The target is a bacterial glutaredoxin domain-containing protein.

Target sequence: MIYLYSKPNCPKCEARYVELDTQGVDYEVRDARRLEGGLPVDDLDAIDREAHVQLNMNNMELPVEVQVD

Starting antibody Fv, with each chain numbered sequentially: VH: QVQLQQSGAELMNPGASVKISCKSTGYTFKYVSIEWVKQRPGHGLEWMGEILPRHGLINHNEKFKGKAIFTADASSNTAYMELSSLTSEDSAVYYCARKDILDNGALEYWGQGTLVTVSA VL: DVLMTQTPLSLPVSLGDQASISCRSSQTLLNDDGDNILEWYLQKPGQSPKLLIYKASERYSGVPDRVSGSGSGTDFTLKISRVEAEDLGVYYCFQTLHDPFTFGGGTKLEIK

Predicted complex (target, then binder):
Amino acid sequence: MIYLYSKPNCPKCEARYVELDTQGVDYEVRDARRLEGGLPVDDLDAIDREAHVQLNMNNMELPVEVQVD
Amino acid sequence: QVQLQQSGAELMNPGASVKISCKSTGYTFKYVSIEWVKQRPGHGLEWMGEILPRHGLINHNEKFKGKAIFTADASSNTAYMELSSLTSEDSAVYYCARKDILDNGALEYWGQGTLVTVSA
Amino acid sequence: DVLMTQTPLSLPVSLGDQASISCRSSQTLLNDDGDNILEWYLQKPGQSPKLLIYKASERYSGVPDRVSGSGSGTDFTLKISRVEAEDLGVYYCFQTLHDPFTFGGGTKLEIK
């Protein structure tokens, strides 16, 4: 299961939707802006926290993905 | 043929809430957003925000955050806008419009508009 | 917010005239791919707006070739080479490169 962190008006994010859909890969989209400090820490789950780490490693560029086995 | 059908005109009391629907028919779409546009009598167009129905992503014009709530039901191809705490400033025609996010990115299809009148 | 300034506010014409409408943005509308993310819409009285031009210069399907758009960056123009009655109404420019998306104030094309 892939969790794709995206936002509106993000061309790279939109291209990723098409790639995953074409490959027949199941994914769930989450609003990446939830990682920008607008939510209490208790509202973030383990997937959100991993996505935040990956976002920082990716120079704050979207999209980012978390694979959950 | 693509068509956006909006719910009918509403006459509302101050302080009430109203929910406007926008149903898309005729065209299969995975990659669209529904835009909401306000037009007060004698005024220009004002973008309120958008929702990407498939993924539930929402982008507000900050001016309307707290006034307008956007939702969508992808299974029925219907988007909704709810306006709360109505005042005379909310009396307007509200349009929905559809944008294909992977194509020209423009508002190709518009609903017919929904007149909301808030009594004095 | 990106300010979209249209001039003139009102443009009185005779049928058959040329018409020219300006739209200027407070920020560049040129994206990383070299496209100008600027659209033109016409709203006739009692009707929804209709798309005319996208990416500053691309005519939407069904729009006559007497209607054209030009410009780049912050300075854009819509031209109608021979105004017909069906061209009358209010023209809006619209940008979707920067959040929030913003319309120009409108230009009313009307008969003298």
């Amino acid at each position: 299961m892939i969790y794709l962190y995206s936002k509106p008006n993000c061309p790279k994010c939109e291209a990723r939707y098409v790639e995953l859909d074409t490959q027949g890969v199941d994914y769930e989209v989450r609003d990446a802006r939830r990682l920008e400090g607008g939510l209490p820490v208790d509202d973030l789950d383990a997937i959100d926290r991993e996505a935040h780490v990956q976002l920082n490693m990716n120079n704050m560029e979207l999209p980012v993905e978390v694979q959950v086995d | 043929q693509v068509q956006l059908q909006q719910s009918g005109a509403e006459l509302m009391n101050p302080g009430a809430s109203v929910k406007i629907s926008c149903k898309s028919t005729g065209y299969t779409f995975k990659y669209v957003s529904i835009e909401w546009v306000k037009q007060r009598p004698g005024h220009g167009l004002e973008w309120m925000g958008e929702i990407l129905p498939r993924h539930g992503l929402i982008n507000h014009n900050e001016k309307f955050k707290g006034k307008a709530i956007f939702t969508a039901d992808a299974s029925s191809n219907t988007a909704y806008m709810e306006l709360s705490s109505l005042t005379s400033e909310d009396s307007a025609v509200y349009y929905c419009a559809r944008k294909d996010i992977l194509d020209n990115g423009a508002l190709e299809y518009w609903g017919q508009g929904t007149l909301v009148t808030v009594s004095a | 917010d990106v300010l979209m300034t249209q001039t003139p506010l009102s443009l009185p014409v005779s049928l058959g005239d040329q018409a020219s409408i300006s739209c200027r943005s407070s920020q560049t509308l040129l994206n990383d791919d070299g496209d100008n993310i600027l659209e033109w819409y016409l709203q006739k009285p009692g009707q929804s707006p209709k798309l005319l031009i996208y990416k500053a210069s691309e005519r939407y399907s069904g729009v006559p070739d007497r209607v054209s758009g030009s410009g780049s960056g912050t300075d854009f123009t819509l031209k109608i080479s021979r105004v017909e009655a069906e061209d009358l109404g209010v023209y809006y420019c619209f940008q979707t490169l920067h959040d929030p998306f913003t319309f120009g104030g409108g230009t009313k094309l009307e008969i003298k």

All structures and effects here were computed, with every verdict resting on a predicted interface and none on an experiment.

## Variant 1: H:Leu57Ile/H:Ile58Tyr

Both swaps fell in CDR-H2 (H: and L: mark the antibody's heavy and light chains, and unprefixed residues are the target's). H:Leu57 lay against Ser6, Lys7, Pro8, Val29 and Asp31, while H:Ile58 hydrogen-bonded to Arg33 through its backbone.

The pair was predicted to stabilize the complex and was carried forward. H:Ile57 kept the same neighbors, H:Tyr58 both hydrogen-bonded to Arg33 and rested against it, and H:Glu50 gained contact with Pro8. An aromatic ring makes a good partner for arginine, which may explain the gain, although neither swap was tested alone.

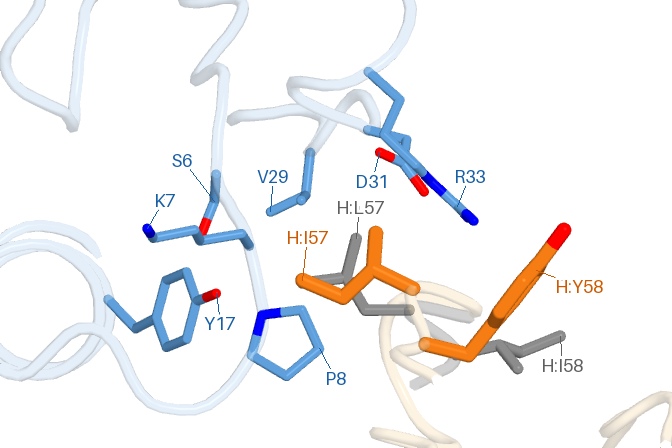
H:Leu57Ile/H:Ile58Tyr near Ser6, Lys7, Pro8, Val29, Asp31 and Arg33, with old side chains in gray, new ones in orange and target residues in blue. Here and below, any dashes link polar atoms that lie close in one sampled model; the description keeps to bonds found in a majority of the models.

## Variant 2: H:Tyr58Arg/L:Phe101Gln

These swaps replaced the tyrosine beside Arg33 and a CDR-L3 phenylalanine that leaned on Asn9.

Together they were predicted to destabilize the complex severely. H:Arg58 held only a backbone hydrogen bond to Arg33, and L:Gln101 merely grazed Asn9. Lost packing and a positive charge near Arg33 were both plausible causes.

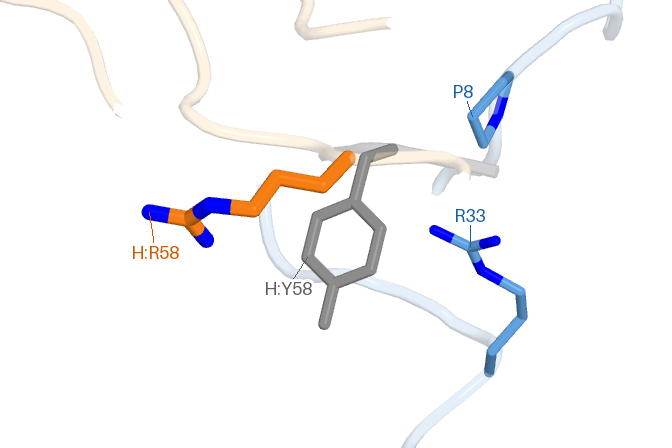
H:Tyr58Arg with the target's Pro8 and Arg33.

## Variant 3: H:Arg54Gly

H:Arg54, in CDR-H2, formed a salt bridge with the helical Asp21 and a hydrogen bond with Tyr27.

Glycine brought a large predicted destabilization, and the model could no longer place the antibody reliably. Removing the side chain ruled out both interactions and may also have loosened the loop.

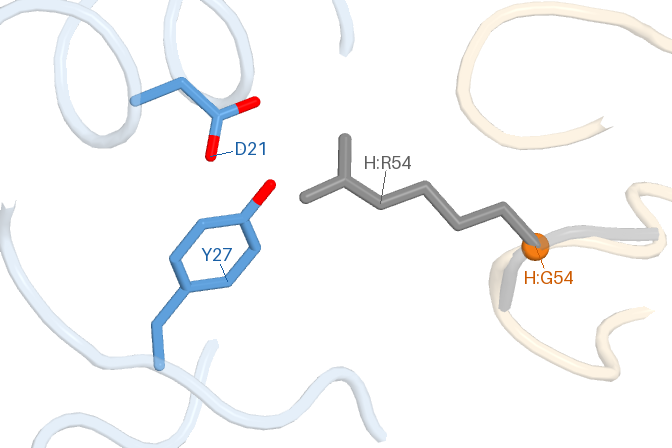
H:Arg54Gly with the target's Asp21 and Tyr27.

## Variant 4: H:Ile101Lys

In CDR-H3, H:Ile101 sat against Glu14 and Tyr17 on the target's helix.

Lysine was predicted to destabilize the complex sharply, and no trustworthy binding geometry emerged. Although Glu14 offered an opposite charge, this position probably needed a nonpolar surface more than an ion pair.

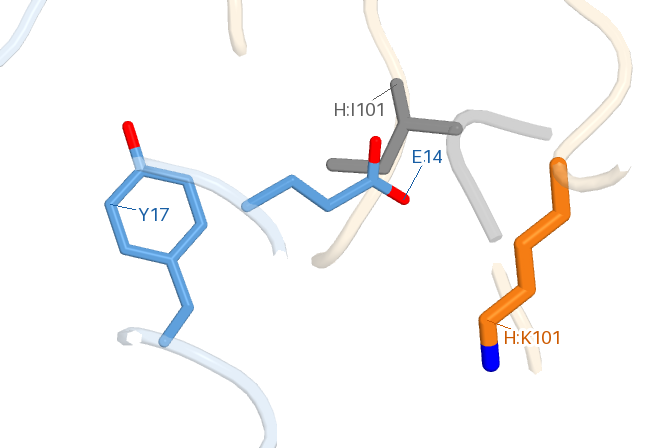
H:Ile101Lys with the target's Glu14 and Tyr17.

## Variant 5: H:Glu50Arg/H:Tyr58His/H:Leu102Asp

H:Glu50 touched Pro8, H:Tyr58 engaged Arg33, and H:Leu102 in CDR-H3 covered Val18.

The predicted complex was heavily destabilized, and its arrangement became uncertain. Aspartate would be a poor partner for a valine on an acidic helix, but the charge reversal at H:50 or the smaller ring at H:58 could also have contributed.

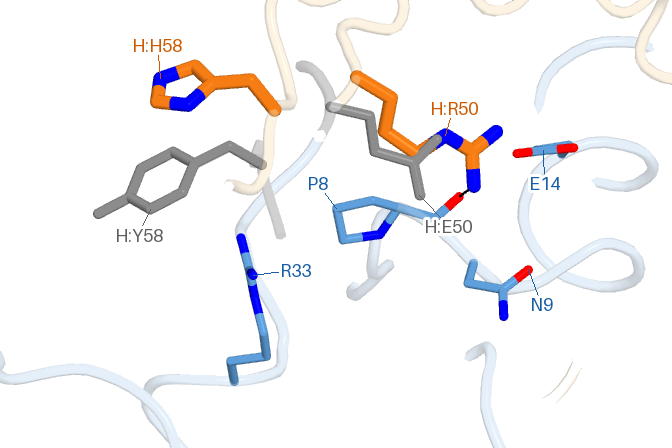
H:Tyr58His and H:Glu50Arg with the target's Pro8, Asn9, Glu14 and Arg33.

## Variant 6: H:Arg54Ile/H:Tyr58Phe/L:Thr96Arg

The outgoing residues all made polar contacts: H:Arg54 with Asp21 and Tyr27, H:Tyr58 with Arg33, and L:Thr96, in CDR-L3, with Asn9 through a backbone hydrogen bond.

A steep loss of stability was predicted. H:Ile54 found no lasting partner, H:Phe58 only brushed Pro8, Asp31 and Arg33, and L:Arg96 hardly reached Asn9. With contacts weakened at such scattered sites, the cost could not be assigned to one swap.

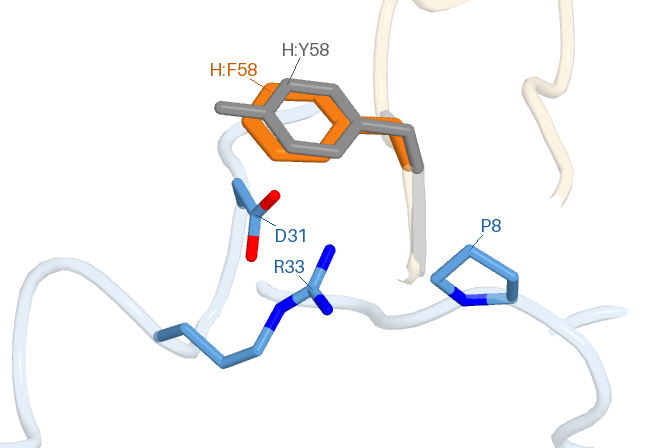
H:Tyr58Phe with the target's Pro8, Asp31 and Arg33.

## Variant 7: H:Tyr58Ser

Here the tyrosine that packed against and hydrogen-bonded to Arg33 was changed on its own.

Serine was predicted to destabilize the complex. A hydrogen bond to Arg33 survived but the packing did not, suggesting that the ring supplied something a small polar residue could not.

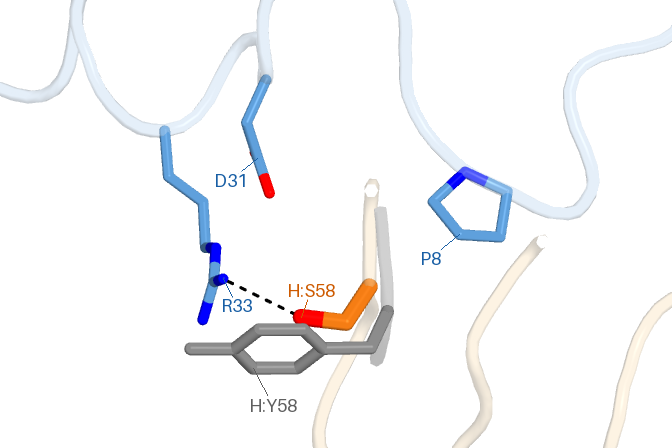
H:Tyr58Ser with the target's Pro8, Asp31 and Arg33.

## Variant 8: H:Arg54Val

A short, branched side chain replaced the arginine that reached Asp21 and Tyr27.

The complex was destabilized in the prediction, though less than with glycine. H:Val54 made no persistent contact with the target. The lost polar interactions probably accounted for the penalty, while valine may have preserved the loop's shape better than glycine had.

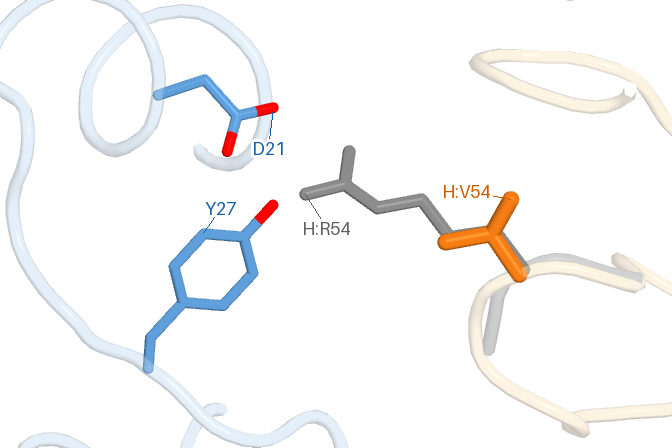
H:Arg54Val with the target's Asp21 and Tyr27.

## Variant 9: H:His55Val/H:Tyr58Asn

H:His55, in CDR-H2, nestled against Tyr17, Tyr27 and Val29, and H:Tyr58 lay along Arg33.

This combination was predicted to be strongly destabilizing. H:Val55 retained Tyr17 and Val29 but lost Tyr27, and H:Asn58 kept just a backbone hydrogen bond to Arg33. H:Glu50 and H:Leu52 also left Pro8, and H:Ile57 left Lys7, as though removing both rings had unseated the loop.

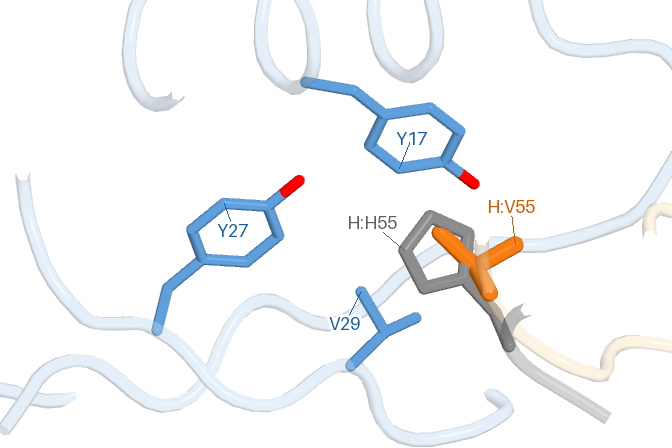
H:His55Val with the target's Tyr17, Tyr27 and Val29.

## Variant 10: H:Leu52Met/H:Arg54Val/L:Phe101Leu

H:Leu52, in CDR-H2, rested on Pro8, H:Arg54 engaged Asp21 and Tyr27, and L:Phe101 touched Asn9.

The model predicted a destabilized complex. H:Met52 reached both Pro8 and Tyr17, but H:Val54 had no stable partner and L:Leu101 only skimmed Asn9. H:Lys30 picked up a salt bridge to Asp21, while H:Tyr31 lost Val18. Since H:Arg54Val had been unfavorable alone, it could have been enough to explain the result.

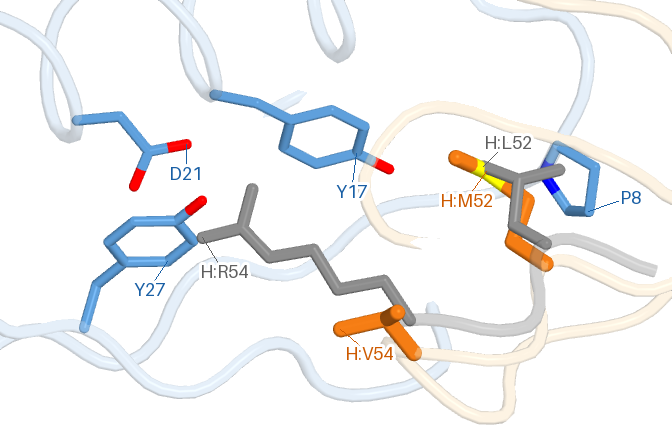
H:Leu52Met/H:Arg54Val with the target's Pro8, Tyr17, Asp21 and Tyr27.

## Variant 11: L:Phe101Leu

This variant isolated the light-chain swap at the phenylalanine next to Asn9.

Predicted stability was essentially unchanged, and the best design so far kept its phenylalanine. Leucine made only glancing contact with Asn9, so close packing there seemed to matter little, at least with a hydrophobic replacement.

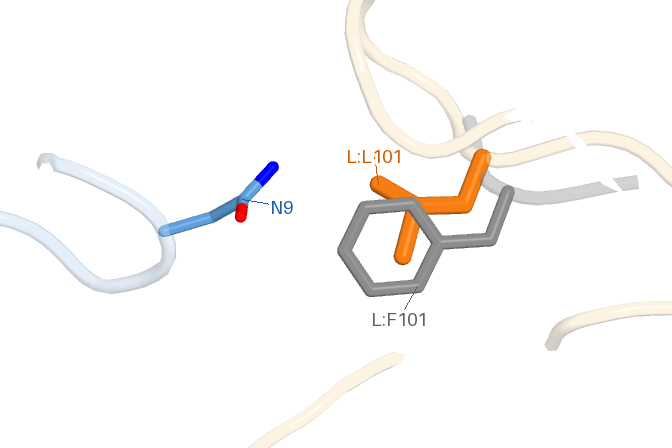
L:Phe101Leu with the target's Asn9.

## Variant 12: H:Tyr31Arg

H:Tyr31, in CDR-H1, lay over Val18 and hydrogen-bonded to Asp21.

Arginine was predicted to destabilize the complex greatly, leaving the docking unresolved. As with H:Ile101Lys, a nearby acid did not guarantee a welcome for a positive charge. Tyrosine probably suited the site by combining a nonpolar face with a hydrogen-bond donor.

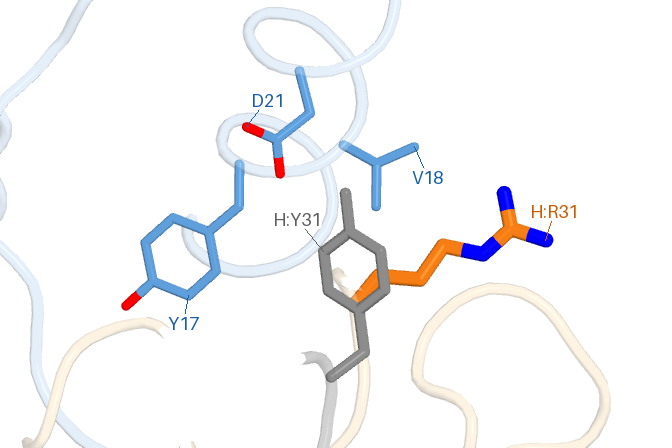
H:Tyr31Arg with the target's Tyr17, Val18 and Asp21.

## Variant 13: H:Ile101Phe

The isoleucine against Glu14 and Tyr17 was exchanged for an aromatic residue.

This swap was predicted to stabilize the complex and joined the best design so far. H:Phe101 touched the same residues, so the contacts alone did not explain the gain. A broader ring may have covered Tyr17 and the aliphatic part of Glu14 more fully.

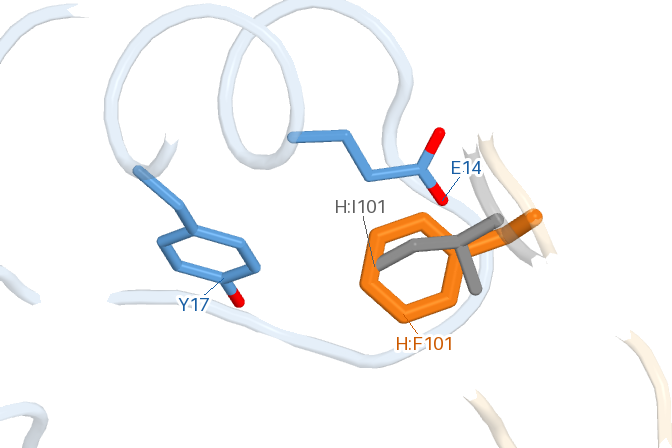
H:Ile101Phe with the target's Glu14 and Tyr17.

## Variant 14: H:Lys30Leu/H:Tyr31Trp/H:Leu102Ile

H:Lys30 sat at the fringe of Asp21, H:Tyr31 engaged Val18 and Asp21, and H:Leu102 also rested on Val18.

In combination, the swaps were predicted to destabilize the complex. H:Leu30 stayed peripheral, and H:Trp31 spread across Val18, Asp21 and Thr22 while still hydrogen-bonding to Asp21. However, H:Ile102 scarcely met Val18, and H:Arg54 lost its hydrogen bond to Tyr27. The wider footprint at H:31 apparently did not offset the other changes.

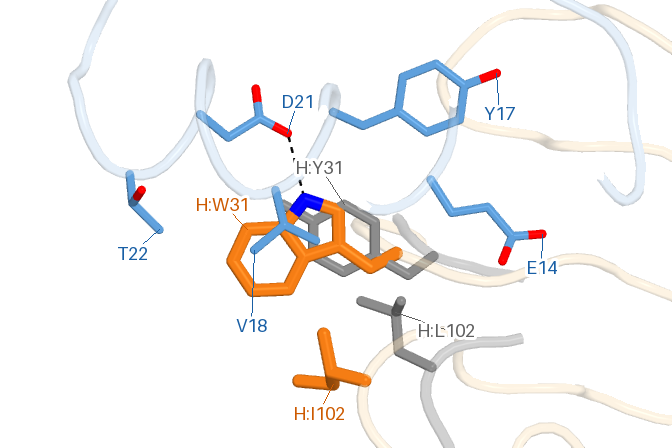
H:Tyr31Trp/H:Leu102Ile with the target's Glu14, Tyr17, Val18, Asp21 and Thr22.

## Variant 15: H:His55Tyr/H:Asn59Glu/H:Gly105Arg

H:His55 contacted Tyr17, Tyr27 and Val29, H:Asn59 touched Pro8, and H:Gly105 in CDR-H3 had no consistent partner.

The complex was predicted to be stabilized, and all three swaps were kept. H:Tyr55 preserved the packing and hydrogen-bonded to Tyr27. H:Glu59 stayed on Pro8 and formed a salt bridge with Arg33, while H:Arg105 paired with Glu14 and hydrogen-bonded to Asn9. H:Leu52 gave up a contact with Tyr17, and H:Arg54 its bond to Tyr27. Adding complementary charges without sacrificing a hydrophobic side chain probably helped, though the individual contributions were not separated.

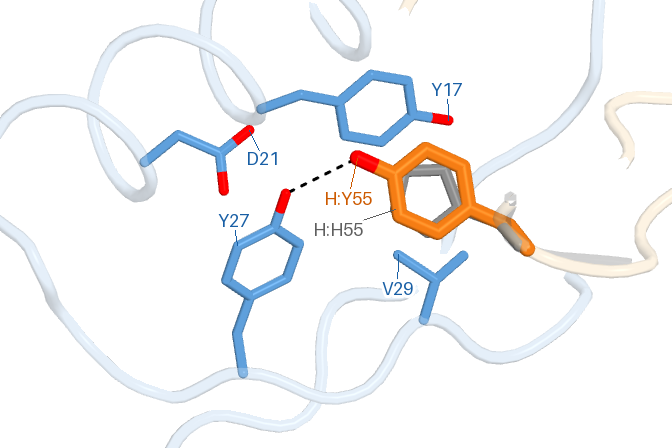
H:His55Tyr with the target's Tyr17, Asp21, Tyr27 and Val29.

## Variant 16: H:Tyr55Asp

H:Tyr55 occupied the patch formed by Tyr17, Tyr27 and Val29, with a hydrogen bond to Tyr27.

For aspartate, the predicted destabilization was large. Only the Val29 contact remained, although H:Arg54 recovered its bond to Tyr27. A short, charged side chain was probably ill suited to this aromatic and hydrophobic surface.

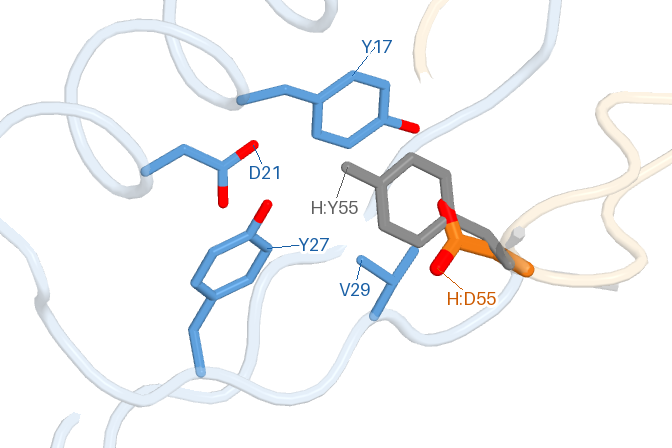
H:Tyr55Asp with the target's Tyr17, Asp21, Tyr27 and Val29.

## Variant 17: H:Arg54His/H:Ile57Leu

H:Arg54 now made only its salt bridge to Asp21, and H:Ile57 lay against Ser6, Lys7, Pro8, Val29 and Asp31.

The pair was predicted to leave stability about the same and was not adopted. H:Leu57 kept the same neighbors. H:His54 made no sustained contact, but H:Lys30 formed a salt bridge with Asp21. That substitute had not rescued variant 10, so the arginine may have become more dispensable once H:Tyr55 held Tyr27, or histidine may simply have suited the loop better than valine.

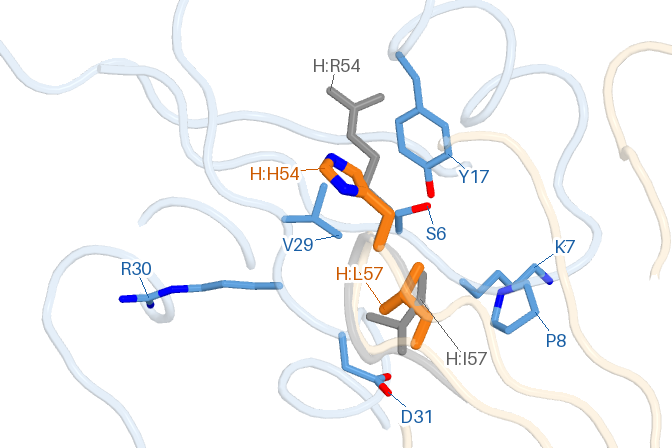
H:Arg54His/H:Ile57Leu with the target's Ser6, Lys7, Pro8, Tyr17, Val29, Arg30 and Asp31.

## Variant 18: H:Leu52Gly

This swap removed the leucine side chain resting on Pro8.

It was predicted to destabilize the complex substantially. H:Gly52 had no regular contact with the target, and probably left a gap beside the proline while making CDR-H2 more flexible.

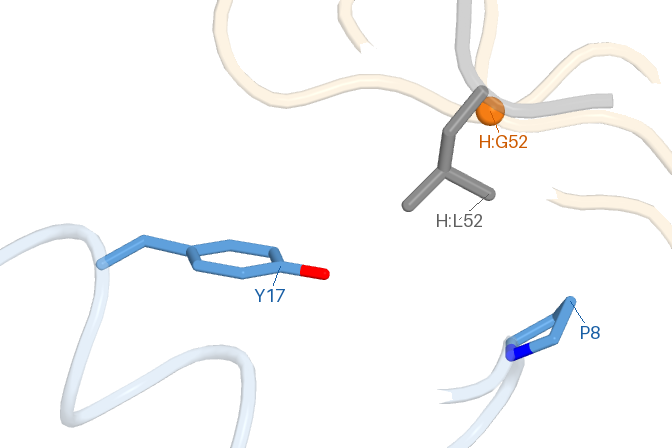
H:Leu52Gly with the target's Pro8 and Tyr17.

## What the predictions favor

The best design overall was variant 15, carrying H:His55Tyr/H:Leu57Ile/H:Ile58Tyr/H:Asn59Glu/H:Ile101Phe/H:Gly105Arg and an unchanged light chain. Its interface was modelled with confidence, and its complex was predicted to be far more stable than the starting one.

Final sequence: VH: QVQLQQSGAELMNPGASVKISCKSTGYTFKYVSIEWVKQRPGHGLEWMGEILPRYGIYEHNEKFKGKAIFTADASSNTAYMELSSLTSEDSAVYYCARKDFLDNRALEYWGQGTLVTVSA VL: DVLMTQTPLSLPVSLGDQASISCRSSQTLLNDDGDNILEWYLQKPGQSPKLLIYKASERYSGVPDRVSGSGSGTDFTLKISRVEAEDLGVYYCFQTLHDPFTFGGGTKLEIK

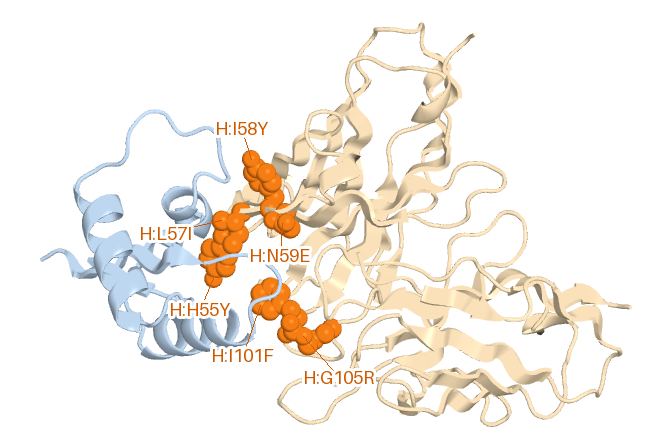
The whole final complex, with the target in pale blue, the antibody in pale orange and side chains that differ from the start as orange spheres.

The predictions favored an interface carried mainly by the heavy chain, with rings facing the target's helix and neighboring strand: tyrosine at H:31 for Val18 and Asp21, tyrosine at H:55 for Tyr17, Tyr27 and Val29, and phenylalanine at H:101 for Glu14 and Tyr17. Aliphatic residues completed the packing, with H:Leu52 on Pro8, isoleucine or leucine at H:57 across the Ser6–Pro8 segment and Val29, and H:Leu102 on Val18. Tyrosine was preferred at H:58 when tested, although it was not among the final model's contacts.

Around this packing, the favored design matched the target's charges, pairing H:Arg54 with Asp21, H:Glu59 with Arg33 and H:Arg105 with Glu14. The light chain met Asn9 through L:Thr96 and L:Phe101, where leucine was tolerated.

The predictions argued against glycine at H:52 or H:54, valine at H:54 and serine at H:58. Above all, they disfavored trading the packing residues at H:31, H:55 or H:101 for charged ones, even with an opposite charge close by.